The binder covers a surface built from a helical stretch, the loop that follows it and several nearby strands. The target is a type II secretion system protein from Loktanella sp. IMCC34160, possibly a single domain of it, and the binder is a nanobody. All structures and binding changes described here are computed predictions, not observations.

Target sequence: MVVALMPALIGAARGPQERLRALERAEFARSFFDQAEVLGAFAATEGTYEDRFHYTLAASDQPSAGPSRFDSLVALTRLDMTVEDQVYGGRDSFTRVIAHER

Starting nanobody: QVQLQESGGGTVQPGGSLKLSCSAAPELYFSAYAMGWFRQAPGQEREFVAGIVLDFGLKYYADSVKGRFTISRDNAMNAVYLQMNSVKAEDTAVYYCAALVELSRLSRPENYAYWGQGTQVTVSS

This is the structural model for those sequences.
Amino acid sequence: MVVALMPALIGAARGPQERLRALERAEFARSFFDQAEVLGAFAATEGTYEDRFHYTLAASDQPSAGPSRFDSLVALTRLDMTVEDQVYGGRDSFTRVIAHER
Amino acid sequence: QVQLQESGGGTVQPGGSLKLSCSAAPELYFSAYAMGWFRQAPGQEREFVAGIVLDFGLKYYADSVKGRFTISRDNAMNAVYLQMNSVKAEDTAVYYCAALVELSRLSRPENYAYWGQGTQVTVSS
């Protein structure tokens, strides 16, 4: 009687796919943050990109520890994003702090 | 050749509402990173009002209009809109639609290569 090695083979095959899906979510978030930073668009939002990535973005001002020359000229905005892949599953959170002119 | 066309301007009372529309040529709309609304009162520089990032629908507003104005878009119609609520006399201006085709700061009018002809909004009693 021949017994297939399906459980071990299936588990090994899913490892690369799970890594690929995580990379795709991270690449989406990176592209989003990079565009927002260049465009200067830092507002709370929610949406679904290409019927696949559902995202939420929260934007908050970072408090200053104290006065400095750069504190009066530069603002810090913290962006908190969640990304959910509605096609293949999986959910991640990402954070970026962006320095920009006041 | 007209690539951006504003409509919906007119006279509105203080506290009232008005909705502006901007129709874009399809090839411009789908090549742009963002669409923006700007305004210019007599003797003043053109000032950013609101912008929308077309890929993500990310919206950004000048502080003077936050909570009163809403930008939106309709990809099927290649259009963006500016819903103006709770208008004030200081909102009186010519309103322009513009398209950002190079990735750059969306609030700076010098970054925009394409402009509509403008539509007048007048807030008066």
């Amino acid at each position: 009687m021949v017994v297939a090695l399906m459980p071990a083979l299936i588990g090994a095959a899913r490892g690369p796919q799970e890594r690929l899906r995580a990379l795709e979510r991270a690449e989406f978030a990176r592209s989003f943050f990079d565009q927002a930073e260049v465009l200067g668009a830092f507002a709370a939002t929610e949406g679904t990109y290409e019927d696949r990535f559902h995202y939420t973005l929260a934007a908050s001002d970072q408090p200053s520890a104290g006065p400095s020359r750069f504190d009066s000229l530069v603002a810090l905005t913290r962006l908190d994003m969640t990304v959910e892949d509605q096609v293949y599953g999986g959910r991640d959170s990402f954070t970026r702090v962006i320095a920009h002119e006041r | 050749q007209v690539q951006l066309q504003e409509s919906g301007g007119g006279t509105v009372q203080p506290g009232g509402s008005l909705k502006l529309s901007c129709s874009a040529a399809p090839e411009l709309y789908f090549s742009a990173y963002a669409m923006g609304w700007f305004r210019q009162a007599p003797g003043q520089e053109r000032e950013f009002v609101a912008g929308i990032v077309l890929d993500f629908g990310l919206k950004y507003y000048a502080d003077s209009v936050k909570g009163r104005f809403t930008i939106s878009r309709d990809n099927a119609m290649n259009a963006v809109y500016l819903q103006m609520n709770s208008v004030k006399a200081e909102d009186t201006a010519v309103y322009y639609c513009a398209a950002l085709v190079e990735l750059s700061r969306l609030s700076r009018p010098e970054n925009y290569a394409y402009w509509g002809q403008g539509t007048q909004v007048t807030v008066s009693s």

Numbering runs sequentially along each chain, not by an antibody scheme. At the outset, the binder's CDR2 lies against target F28, F32, Q35 and Y49, while CDR3 meets target V38, L39 and G40. Each step makes substitutions in the parent sequence, the best design so far, and is compared with it.

## Step 1: L58P and R105N

L58P with R105N is predicted to impair binding severely. In the parent, binder L58 packs against target F32, A41 and T45, and binder R105 shares a backbone hydrogen bond with target V38. The variant has no reliable pose. Proline may distort CDR2, but its effect cannot be separated from that of the asparagine.

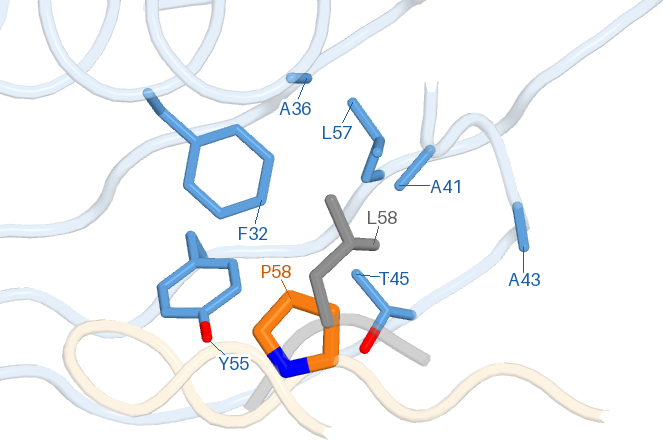
L58P near target F32, A41 and T45, with the old side chain gray, the new one orange and target residues blue. These views use one predicted model apiece and draw its polar contacts as dashes; the description keeps to bonds found in a majority of the models.

## Step 2: F56E and L58K

The pair F56E and L58K scores far below the parent, and no trustworthy complex emerges. Binder F56 normally lies against target F28, F32, Q35 and Y49, with L58 alongside. Burying charges on this largely aromatic patch would mean stripping away their water, a likely source of the penalty.

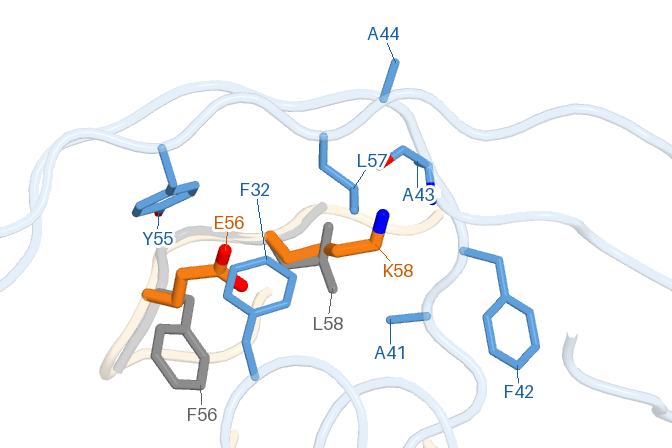
F56E and L58K overlaid on the parent pose, near target F32, A41 and Y55.

## Step 3: Y33W and L58A

Y33W with L58A is predicted to improve binding. In CDR1, tryptophan packs against target Q35, which the tyrosine only grazed. Binder A58 gives up target A41 and T45, keeps F32 and gains a backbone hydrogen bond to target Y55. Binder K59 adds a backbone bond to target T45, while binder R108 loses its salt bridge to target E101. A smaller residue may let CDR2 settle closer, though the tryptophan could equally explain the gain. Both substitutions enter the parent sequence.

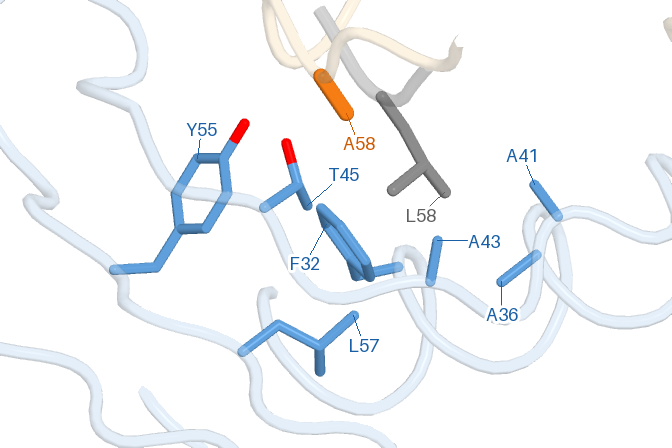
L58A beside target F32, A41, T45 and Y55.

## Step 4: L103M and R105M

L103M and R105M together underperform badly in silico. Binder L103 had rested on target V38 and L39, and R105 had bonded to the V38 backbone. Methionine is nonpolar and could in principle preserve both interactions, so the old contacts do not explain why the pose becomes uncertain.

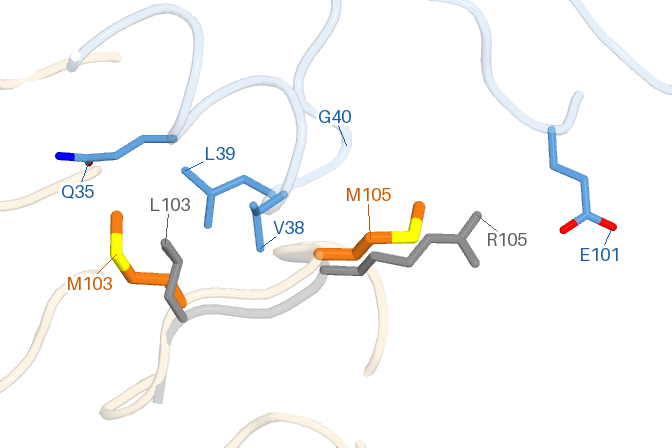
L103M and R105M overlaid on the parent pose, near target V38, L39 and G40.

## Step 5: D55Y and G57Q

With D55Y and G57Q, the design scores below the parent. Binder position 55 trades a hydrogen bond to target Q35 for packing and a hydrogen bond with target Y49. Binder Q57 bonds to the backbone of target T48, whereas glycine made little contact. However, binder F56 loses its own packing on Y49. New contacts may be a poor bargain when they displace established ones.

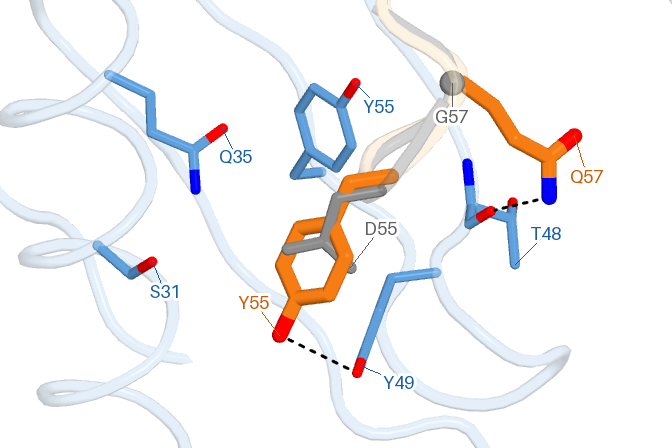
D55Y and G57Q among target Q35, T48, Y49 and Y55.

## Step 6: V53Q and R105T

A large drop in binding is predicted for V53Q with R105T. Binder Q53 still packs on target L39 and adds a hydrogen bond to target Q35, and binder T105 retains the backbone bond to target V38. These contacts do not account for the drop, although a polar amide may be a poor neighbour for L39.

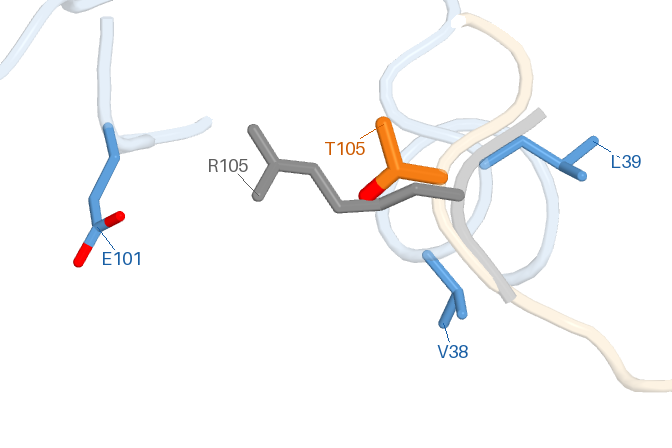
R105T near target V38, L39 and E101.

## Step 7: F56Q and S104T

F56Q with S104T underperforms the parent in silico. Binder Q56 keeps target F28, F32 and the backbone bond to target Y55, but loses the ring's packing on S31, Q35, Y49 and Y55. Binder residue 104 only brushes target V38 and L39, before and after. The lost aromatic coverage is therefore the likelier cause.

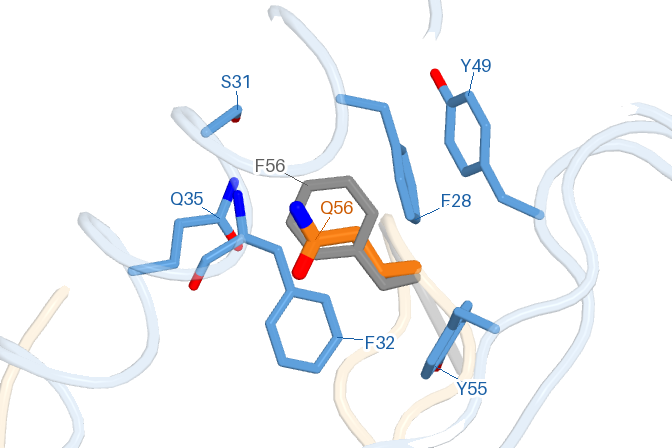
F56Q among target F28, S31, F32, Q35, Y49 and Y55.

## Step 8: D55K and F56I

Combining D55K and F56I is predicted to impair binding. Binder K55 lies against target Y49 in place of the aspartate's hydrogen bond to Q35. Binder I56 keeps the backbone bond but packs only on target F32 and Y49. Isoleucine is hydrophobic, yet its compact, branched shape seems unable to span the patch as a ring does.

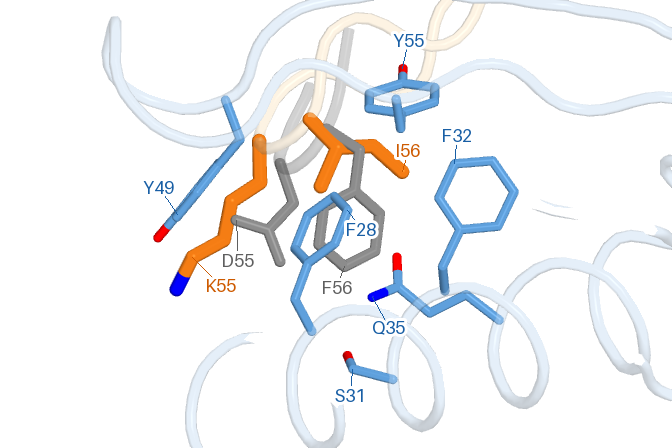
D55K and F56I near target F28, F32, Q35 and Y49.

## Step 9: R105Y and L106F

R105Y with L106F outperforms the parent in silico. Binder Y105 gives up the backbone bond to target V38 and lies across L39, G40 and F42. Binder F106 keeps its packing and backbone bond with target L39 and extends onto G40 and A41. Glycine and alanine leave the target's loop exposed, which plausibly suits flat rings. The pair shares the credit, and both are carried forward.

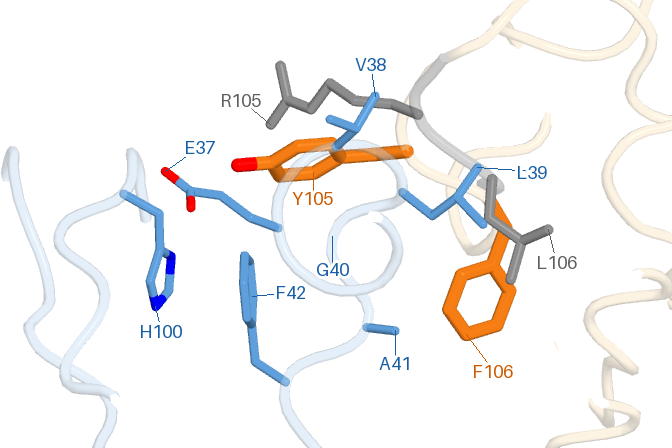
R105Y and L106F along target L39, G40, A41 and F42.

## Step 10: A58V and S104Y

A58V and S104Y put the design far below the parent, without a dependable pose. Binder A58 had packed on target F32 and made a backbone bond to target Y55, while S104 sat at the margin of target V38 and L39. Both replacements add bulk, and either might crowd the interface.

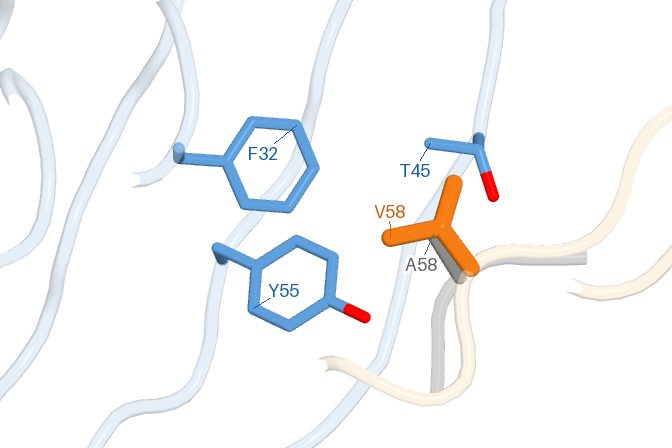
A58V beside target F32, T45 and Y55.

## Step 11: A58L and K59A

A58L with K59A is predicted to impair binding greatly, and the nanobody cannot be placed with confidence. The parent's binder residues 58 and 59 make backbone bonds to target Y55 and T45. Both bonds first appeared in the step that removed leucine, so restoring it may disrupt them. Leucine was compatible with the starting pose, however, and the loss of lysine may also matter.

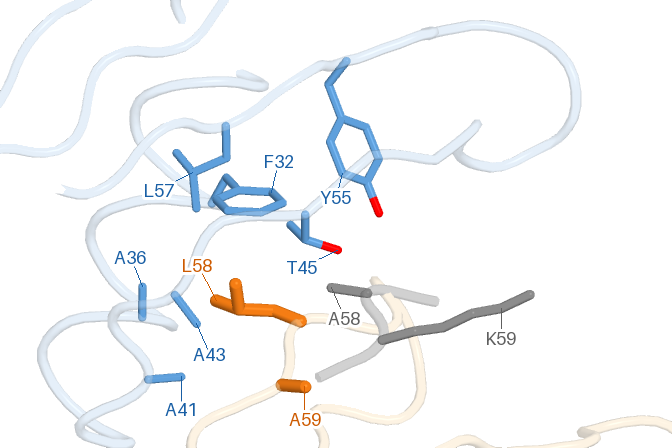
A58L and K59A near target F32, A41, T45 and Y55.

## Step 12: S104G and F106P

The variant carrying S104G and F106P underperforms by a wide margin in silico, with no settled pose. Binder F106 had covered target L39, G40 and A41 and bonded to the L39 backbone. Proline has neither an aromatic ring nor a backbone NH, and glycine at the peripheral position 104 may further loosen CDR3.

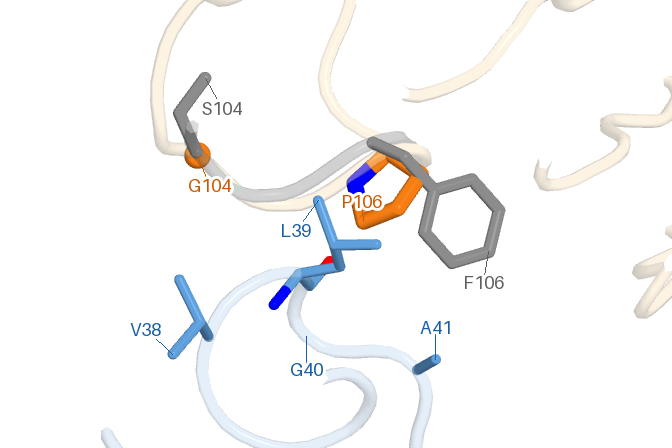
S104G and F106P overlaid on the parent pose, near target V38, L39, G40 and A41.

## Step 13: D55Y and F56I

Together, D55Y and F56I score far below the parent. Binder Y55 packs on target Q35 and Y49 but lacks the hydrogen bond to Q35, and binder I56 loses target F28, S31 and Q35. The salt bridge from binder R108 to target E101 returns without rescuing the design. A ring at 55 apparently cannot stand in for the one at 56.

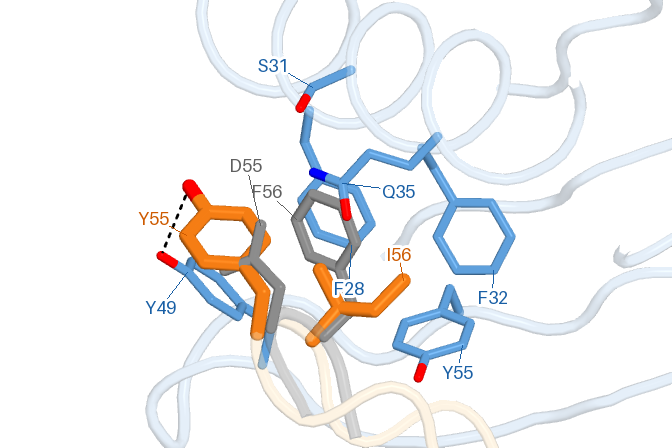
D55Y and F56I near target F28, F32, Q35 and Y49.

## Step 14: V53M and L103V

V53M with L103V scores above the parent. Binder M53 packs on target L39, as valine did, while the shorter binder V103 keeps target V38 and releases L39. Binder W33 now reaches L39, binder F106 no longer packs on it, and the R108 salt bridge to target E101 forms. The gain may reflect a better nonpolar fit around L39, though neither substitution is tested alone. Both join the parent sequence.

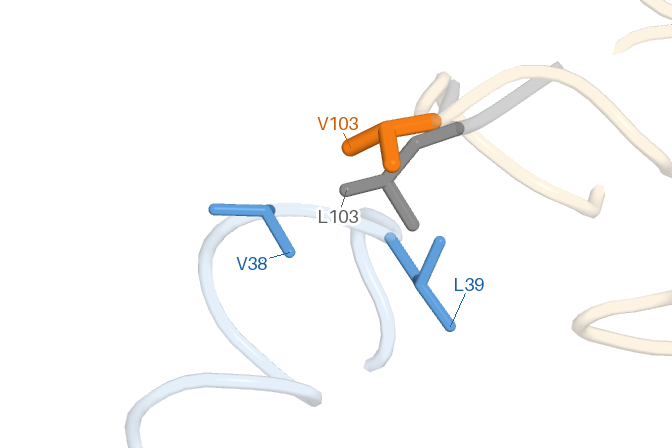
L103V beside target V38 and L39.

## Step 15: A58W and Y105R

A58W with Y105R is predicted to impair binding sharply and yields no credible pose. Tryptophan may be too large where binder A58 fits against target F32 and Y55. Arginine, although accommodated in earlier parents, removes the ring that covers target L39, G40 and F42.

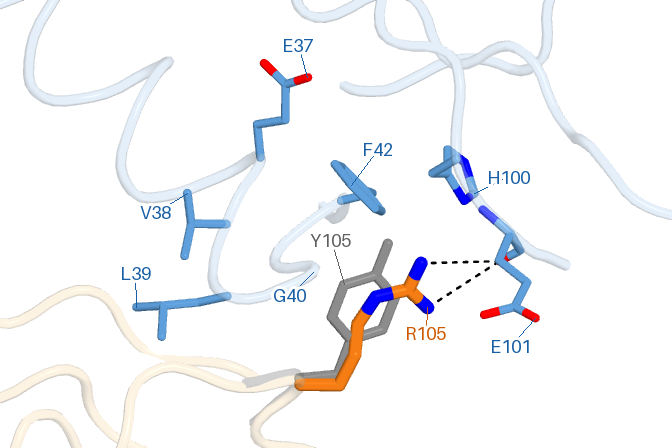
Y105R near target L39, G40 and F42.

## Step 16: D55I and F56L

In silico, D55I with F56L underperforms the parent. Binder I55 cannot form the aspartate's hydrogen bond and hardly reaches target Q35 or Y49. Binder L56 retains target F32, Q35 and Y49 but loses F28 and S31. Binder W33 also slips off Q35, and A58 stops packing on target Y55, suggesting that these neighbouring contacts depend on one another.

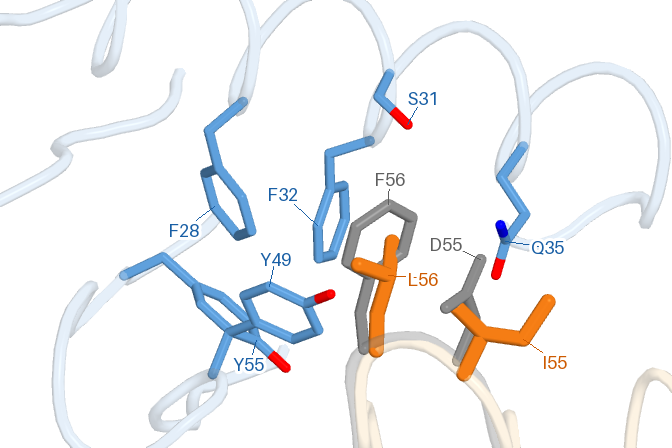
D55I and F56L near target F28, F32, Q35 and Y49.

## Step 17: F56E and Y105R

F56E paired with Y105R scores far below the parent, leaving the binding mode unresolved. One charge replaces the binder ring on target F28, F32 and Y49, and another replaces the ring on target L39, G40 and F42. Both CDR2 and CDR3 probably lose nonpolar packing.

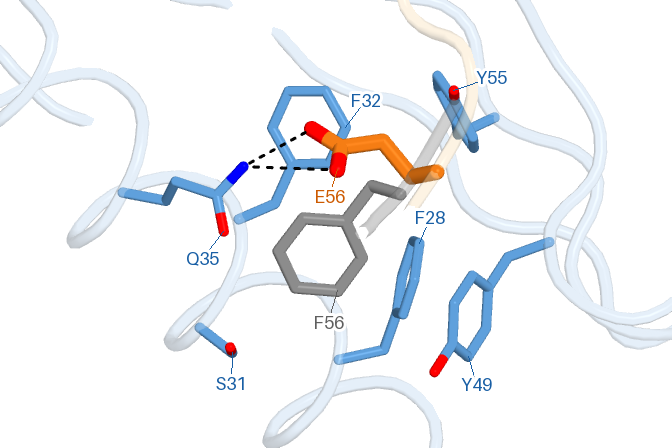
F56E among target F28, F32, Q35 and Y49.

## Step 18: F56H and Y105D

F56H and Y105D are predicted to impair binding severely, and no convincing complex results. Histidine keeps a ring facing target F28 and F32, but a smaller, more polar one. Aspartate offers little to target L39 and F42. Because both change together, this does not show whether histidine alone would be tolerated.

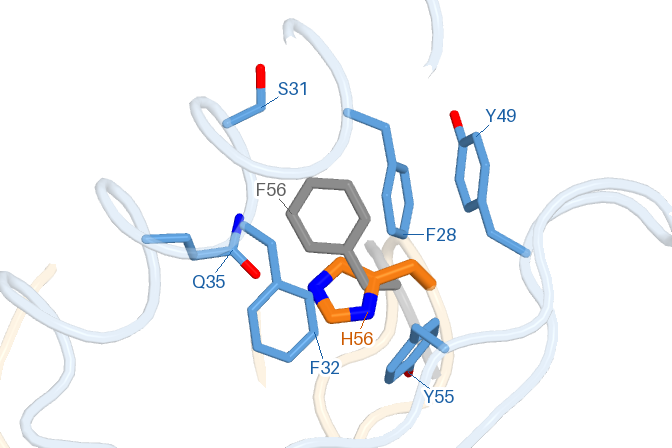
F56H overlaid on the parent pose, near target F28, F32, Q35 and Y49.

## Step 19: A58D and Y105M

The design with A58D and Y105M greatly underperforms in silico, and its placement is uncertain. Aspartate brings a charge to where binder A58 packs on target F32 and Y55. Methionine stays nonpolar but lacks the flat face that binder Y105 presents to the target's loop. Either could be responsible.

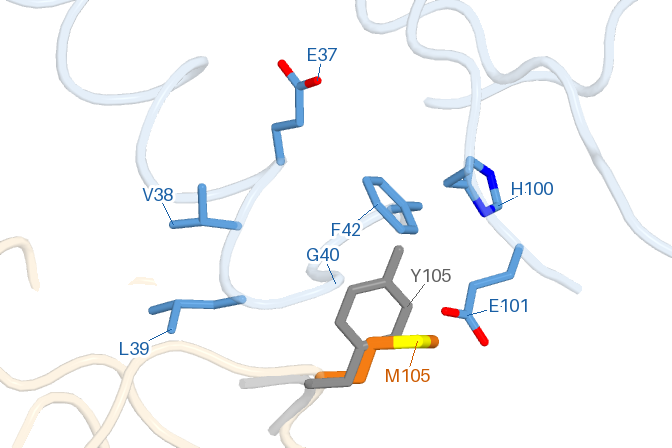
Y105M overlaid on the parent pose, near target L39, G40 and F42.

## The resulting design

The best design overall comes from step 14 and carries Y33W, V53M, L58A, L103V, R105Y and L106F. It scores far above the starting nanobody, and its interface is predicted with confidence.

Final sequence: QVQLQESGGGTVQPGGSLKLSCSAAPELYFSAWAMGWFRQAPGQEREFVAGIMLDFGAKYYADSVKGRFTISRDNAMNAVYLQMNSVKAEDTAVYYCAALVEVSYFSRPENYAYWGQGTQVTVSS

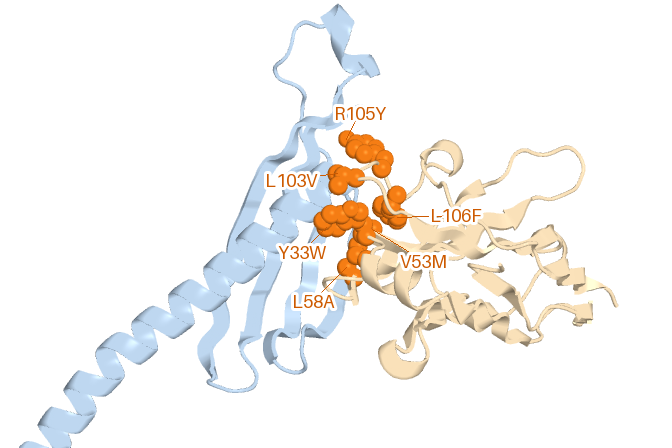
The final complex, with the target pale blue, the binder pale orange and side chains that differ from the start as orange spheres.

## What this target favors

Since the substitutions come in pairs, preferences at single positions are inferences. On the patch formed by target F28, S31, F32, Q35 and Y49, the predictions favor phenylalanine at binder position 56, with D55 hydrogen bonding to Q35 and W33 packing on Q35 and L39. They favor a small residue at binder 58, where alanine accompanies backbone bonds from positions 58 and 59 to target Y55 and T45. Binder Y60, which is never varied, covers target A41, A43 and T45.

Around target V38 and L39, the predictions favor nonpolar side chains, namely binder M53 and V103. Across target L39 to F42 they favor the aromatic pair Y105 and F106, with the backbone bond from 106 to L39 intact. The salt bridge from binder R108 to target E101 comes and goes without tracking the outcome, so it appears secondary.

The changes to avoid, according to the predictions, are replacing binder D55 or F56, putting bulk or charge at 58, introducing proline at 58 or 106, and removing the ring at 105.